The target is a bacteriocin immunity protein from Lewinellaceae.

Target sequence: MSINEILQAQFLEVVENQLRMDDPAETRLTLERLEQAGYSRQDSKKMISACVAVAIADTLSSNEPFDEARYIKNLNRLPDLPE

Starting antibody Fv, heavy chain (HC) and light chain (LC), each numbered sequentially: VH: QVQLPESGPRLVKPSETLSLTCSVSGESIFSSGHLWTWIRQHPGKGLEWIGNIYGRGLTDYSPSLKTRLTISIDTSKNQFYLRLNSATAADTAVYYCARSTFEFSFKTFRMIVKEVWGQGTTVTVSS VL: DIVMTQSPLSLPVTPGEPASISCRSSQSLEFFAGFNLLDWYLQKPGQSPQLLIYLASYRESGVPDRFSGSGSGTYFTLKISRVEAEDVGVYYCMQTLDDPYTFGQGTKVEIK

All structures and binding changes here are computed predictions, not measurements.

Q: In the starting design, our first reference, HC L35 rests on target I6, and LC L55 grazes target L7 and L60. Should HC L35->A / LC L55->V be considered a predicted gain-of-binding variant?

A: No, predicted binding falls sharply, and no reliable pose emerges. Both side chains shrink, which may leave hydrophobic gaps, but their effects cannot be separated.

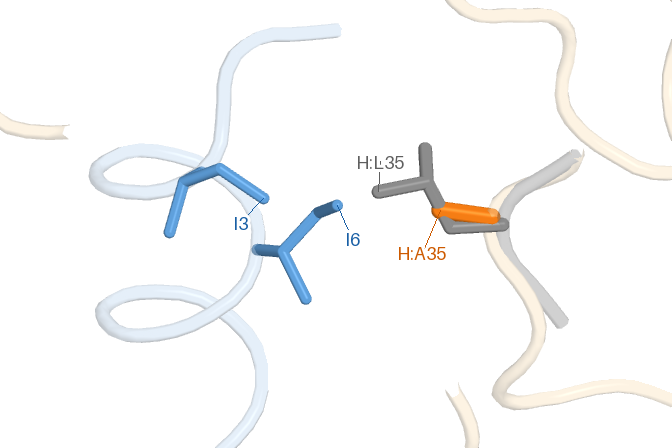
HC L35->A is overlaid on the reference pose near target I3 and I6, with the old side chain gray, the new one orange and target residues blue. Only one of the repeated predictions is pictured each time, with dashes for its possible hydrogen bonds; a bond that most other predictions lack is treated as absent in the text.

Q: LC F31 contacts target N4, L7 and Q8; LC F32, target F11, A50 and A53; and LC T96, target I3. True or false: LC F31->N / F32->I / T96->V makes a weaker predicted binder.

A: True. LC N31 hydrogen-bonds to target N4 and LC V96 keeps target I3, but LC I32 only brushes target Q8, and LC L97 loses its backbone bond to target N4. One new polar contact probably cannot replace two aromatic rings.

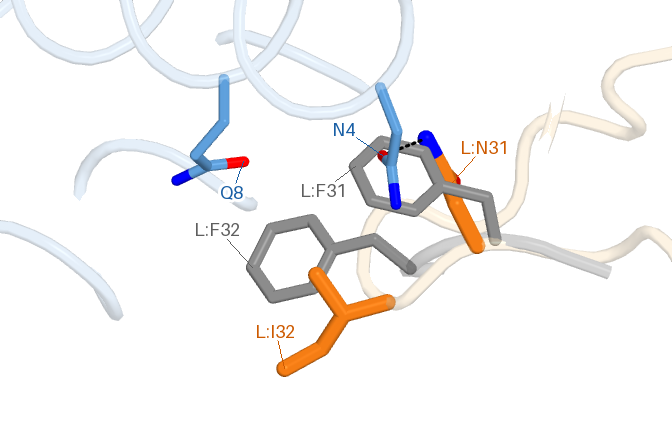
LC F31->N / F32->I is shown near target N4 and Q8, with the reference overlaid on the new pose.

Q: HC D60 lightly touches target M1 and S2. Is HC D60->I predicted to bind more strongly than the reference?

A: No, more weakly. The isoleucine packs against both residues, so the contacts do not explain the loss.

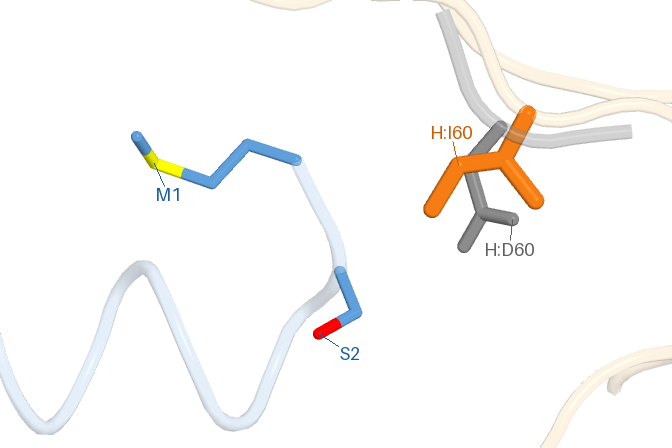
HC D60->I is shown beside target M1 and S2.

Q: HC T59 skims target M1. Is predicted binding preserved, improved or reduced following HC T59->S?

A: Preserved. The serine makes no lasting target contact, suggesting that threonine's methyl group contributes little. The reference stays.

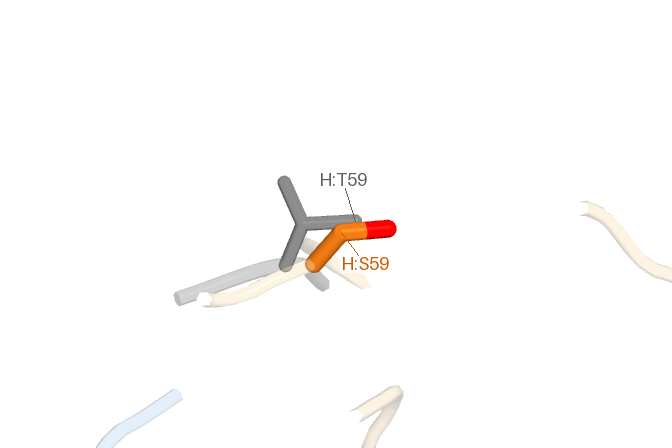
HC T59->S is shown with no target residue near enough to draw.

Q: HC F106 contacts target V14 and N17, and LC F35 covers target F11, A53, I56 and A57. LC Y101 packs on target I3 and hydrogen-bonds to its backbone. How does predicted affinity change with HC F106->E / LC F35->Y / LC Y101->F?

A: It falls. HC E106 hydrogen-bonds to target N17 but leaves V14, and LC Y35 bonds to the backbone of target A53 and A57 but leaves I56. LC F101 lacks the hydroxyl that bonded to target I3. The new bonds may not repay the cost of burying polar groups.

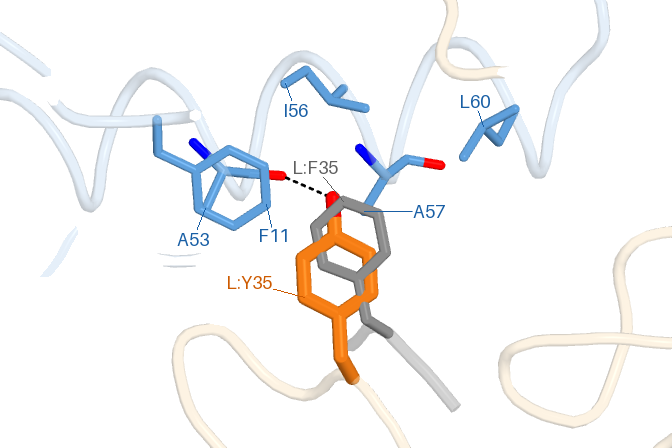
LC F35->Y is shown among target F11, A53, I56, A57 and L60.

Q: HC F102 contacts target I3 and I6, LC G34 has no steady partner, and LC S57 grazes target L60. Does HC F102->Y / LC G34->L / LC S57->A improve predicted binding?

A: No, it is roughly neutral, so the reference stays. HC Y102 adds target L7, and LC L34 reaches target A53, V54 and A57, while LC A57 loses contact. Extra packing alone does not assure a gain.

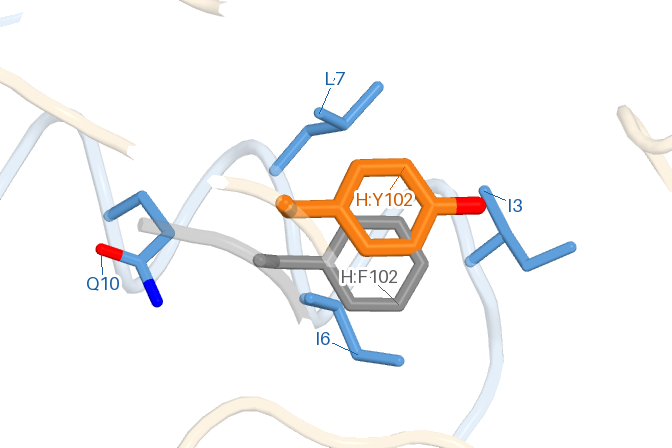
HC F102->Y is shown with target I3, I6, L7 and Q10.

Q: HC F109 sits among target V14, V52, A55, I56 and F66, its backbone bonded to target T59. LC F32 lies on target F11, A50 and A53, and LC Y101 holds target I3. Should HC F109->E / LC F32->V / LC Y101->G count as a predicted gain?

A: No, it is a large predicted loss. HC E109 keeps only target F66, LC V32 only target F11, and LC G101 nothing. Removing three rings and placing a charge at a hydrophobic pocket could each contribute.

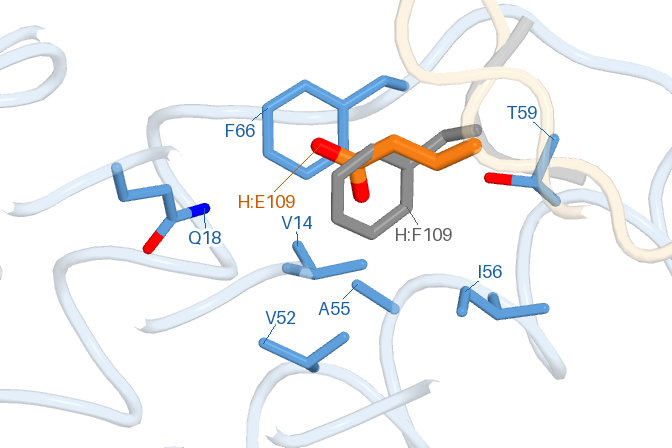
HC F109->E is shown with target V14, V52, A55, I56 and F66.

Q: HC T108 brushes target T59, and LC T96 contacts target I3. True or false: HC T108->P / LC T96->S weakens predicted binding.

A: True. LC S96 keeps target I3, but HC P108 loses contact, and HC F104 moves from target V14 and I56 to L7, Q10 and F11. Proline may reshape the CDR-H3 loop, though its effect is not isolated.

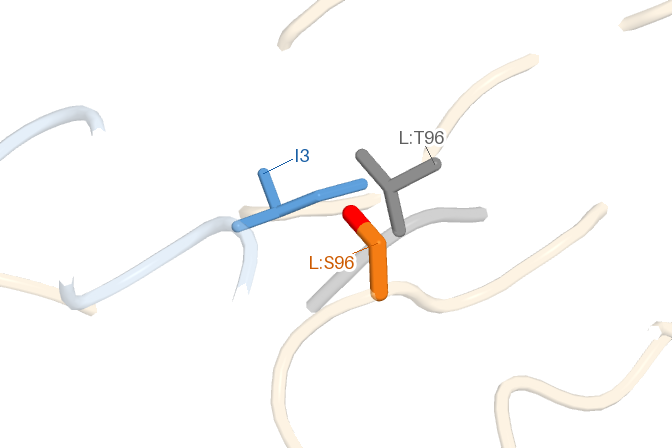
LC T96->S is shown beside target I3.

Q: HC L35 rests on target I6, LC G34 has no steady partner, and LC Y101 holds target I3. Is HC L35->A / LC G34->R / LC Y101->T a stronger predicted binder than the reference?

A: No, far weaker, and the pose shifts. HC A35 and LC T101 lose the target, while LC R34 reaches target V54 and A57, near the like-charged target R70. Losing two contacts on the target's first helix is a plausible cause.

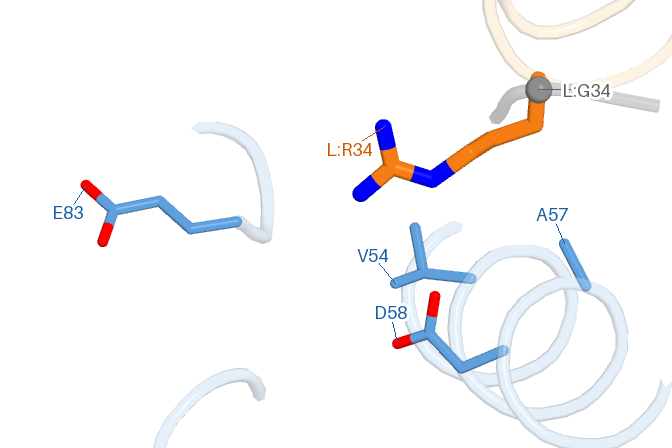
LC G34->R is shown with target V54, A57, D58 and E83.

Q: HC L58 packs against target M1, and LC L55 grazes target L7 and L60. Is predicted binding preserved, improved or reduced following HC L58->A / LC L55->S?

A: Greatly reduced, with no dependable pose. As in the first step, shrinking LC L55 accompanies the collapse, hinting that it supports the interface despite little direct contact.

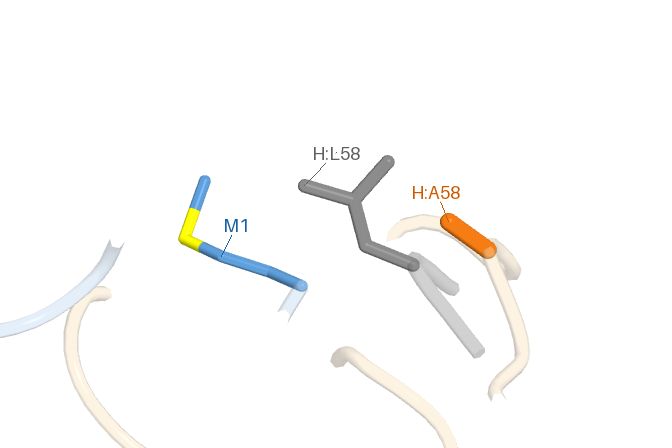
HC L58->A is overlaid on the reference pose near target M1.

Q: HC F109 fills the pocket of target V14, V52, A55, I56 and F66, and LC F31 contacts target N4, L7 and Q8. Describe the change in predicted affinity from HC F109->M / LC F31->W.

A: It rises, and this variant becomes the reference. Both positions keep those partners, with HC M109 adding target Y71 and LC W31 adding target F11, although the backbone bond to target T59 goes. Flexible methionine may fit the pocket better, and tryptophan offers a broader face; either could drive the gain.

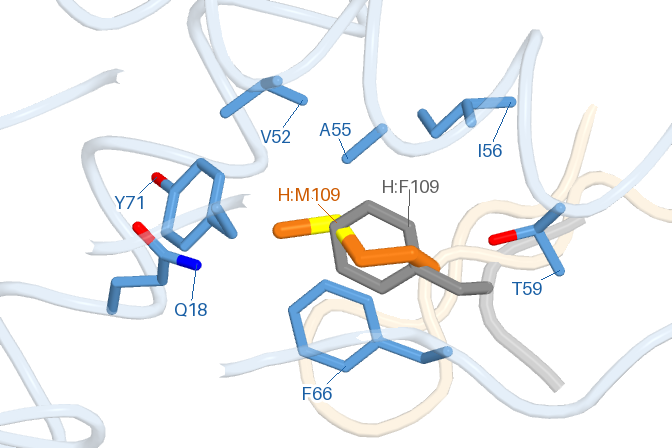
HC F109->M is shown with target V52, A55, I56, F66 and Y71.

Q: HC Y54 contacts target M1 and I6, LC L37 skims target N4 and L7, and LC S57 grazes target L60. Does HC Y54->N / LC L37->R / LC S57->R improve predicted binding?

A: No, it makes it much worse. LC R37 packs on target I3 and hydrogen-bonds to N4, but HC N54 only brushes target M1, and LC R57 target S61. Uncovering target I6 and adding charge near hydrophobic surface may both cost.

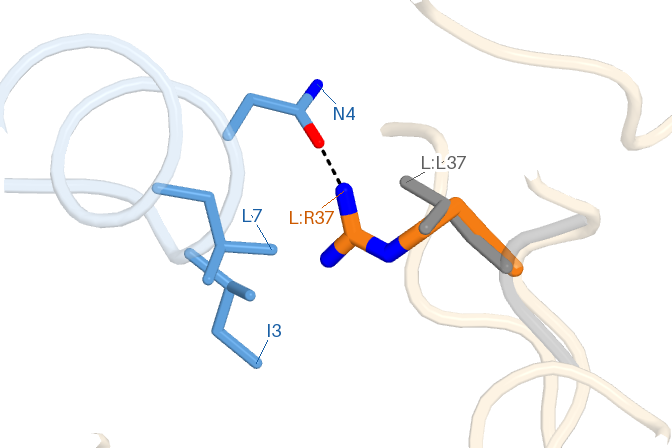
LC L37->R is shown near target I3, N4 and L7, with the reference overlaid on the new pose.

Q: LC F35 covers target F11, A53, I56 and A57, LC L37 skims target N4 and L7, and LC Y101 holds target I3. Should LC F35->Y / L37->V / Y101->H be considered a predicted gain?

A: No, predicted binding drops steeply. Without a trustworthy pose, contacts cannot say why, though both variants carrying LC Y35 also alter LC Y101.

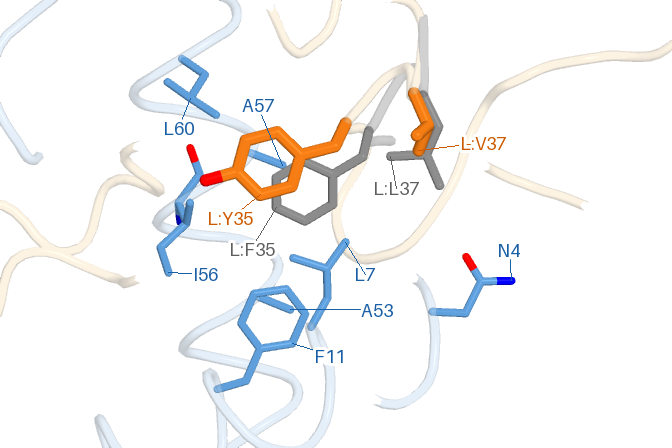
LC F35->Y / L37->V is overlaid on the reference pose near target N4, L7, F11, A53, I56 and A57.

Q: HC L58 packs against target M1, HC T59 now shares a backbone hydrogen bond with it, and HC T108 brushes target T59 and F66. True or false: HC L58->W / T59->G / T108->W weakens predicted binding.

A: True. HC W58 takes over the backbone bond, HC G59 loses contact, and HC W108 only grazes target T59. HC F106 also leaves target Q18 and M21, so the added bulk may disturb CDR-H3 while burying little.

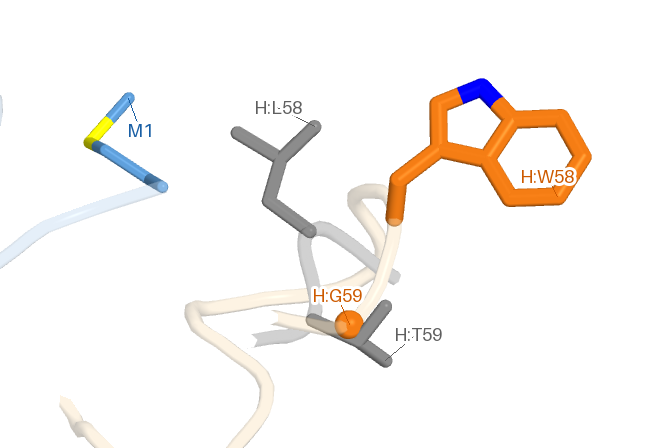
HC L58->W / T59->G is shown beside target M1.

Q: HC F104 contacts target Q10, F11 and I56. Is HC F104->I a stronger predicted binder than the reference?

A: Yes, and it becomes the reference. Isoleucine keeps all three partners and adds target V14, while HC M111 gains target I56. A compact, branched side chain probably fits between these helices better than a flat ring.

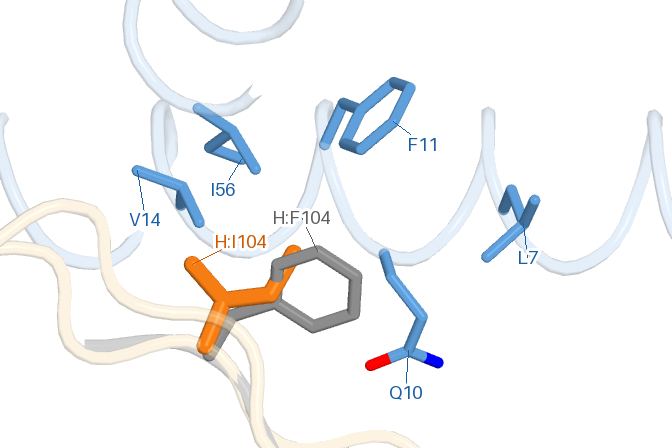
HC F104->I is shown among target L7, Q10, F11, V14 and I56.

Q: LC A33 contacts target A53 and V54, while LC T96 and Y101 meet target I3. Is predicted binding preserved, improved or reduced following LC A33->S / T96->S / Y101->E?

A: Greatly reduced. LC S96 keeps target I3, but LC E101 only skims it, and LC S33 merely brushes target A57. Losing the tyrosine's ring and backbone-directed hydrogen bond is a likely contributor.

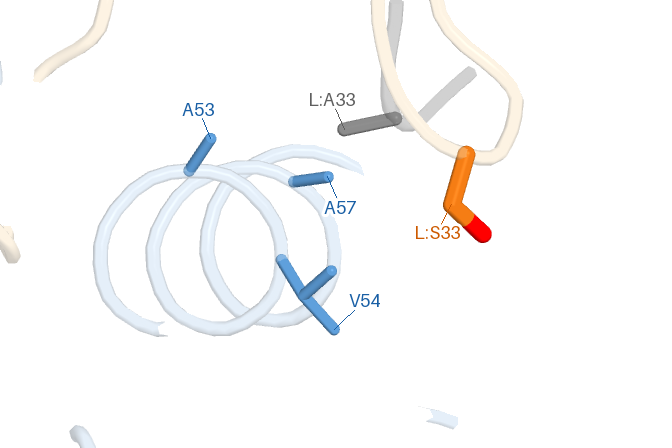
LC A33->S is shown near target A53, V54 and A57.

Q: HC F102 now contacts target I6, L7 and Q10, LC G34 has no steady partner, and LC Y58 rests on target L60. How does predicted affinity change with HC F102->V / LC G34->R / LC Y58->Q?

A: It rises, and these mutations are kept. HC V102 retains target L7 and Q10, LC R34 packs on target V54 and A57, and LC Q58 adds a hydrogen bond to the backbone of target L60. Credit cannot be divided, but the arginine now looks less likely to explain its earlier variant's loss.

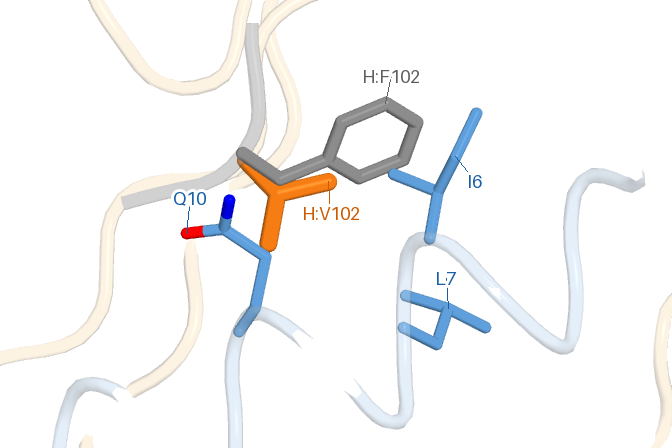
HC F102->V is shown with target I6, L7 and Q10.

The best design carries HC F102->V / F104->I / F109->M and LC F31->W / G34->R / Y58->Q. It has a confidently modelled interface and is predicted to bind far better than the start.

Final sequence: VH: QVQLPESGPRLVKPSETLSLTCSVSGESIFSSGHLWTWIRQHPGKGLEWIGNIYGRGLTDYSPSLKTRLTISIDTSKNQFYLRLNSATAADTAVYYCARSTVEISFKTMRMIVKEVWGQGTTVTVSS VL: DIVMTQSPLSLPVTPGEPASISCRSSQSLEWFARFNLLDWYLQKPGQSPQLLIYLASQRESGVPDRFSGSGSGTYFTLKISRVEAEDVGVYYCMQTLDDPYTFGQGTKVEIK

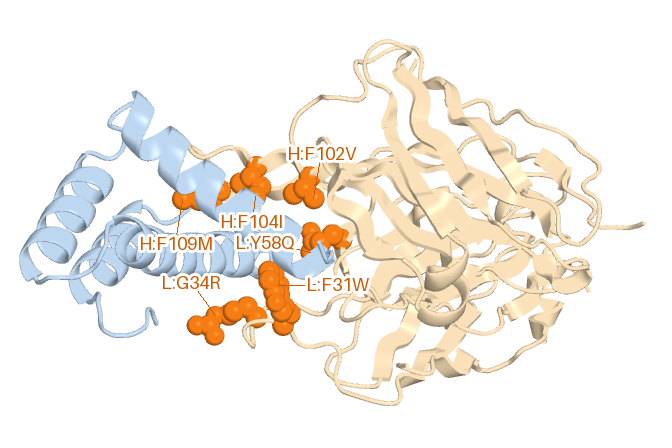
The final complex is shown with the target pale blue, the binder pale orange and the mutated side chains as orange spheres.

Overall, the predictions favor well-fitted hydrophobic side chains against the target's helices. In CDR-H3, that means isoleucine at HC 104 against target Q10, F11, V14 and I56, the only gain isolated to one mutation, and methionine at HC 109 in the pocket reaching target F66 and Y71. Aromatic LC W31 and F35 cover target L7, F11 and A53 to A57. LC Y101 holds target I3, and HC L35, Y54 and L58 cover target M1 and I6. Smaller HC V102 and polar LC R34 and Q58 are accommodated together.

The predictions disfavor isoleucine at HC 60. On evidence from combined mutations only, they also disfavor replacing LC Y101 or F32, shrinking HC L35 or LC L55, putting a charge at HC 109, and trading hydrophobic packing for hydrogen bonds.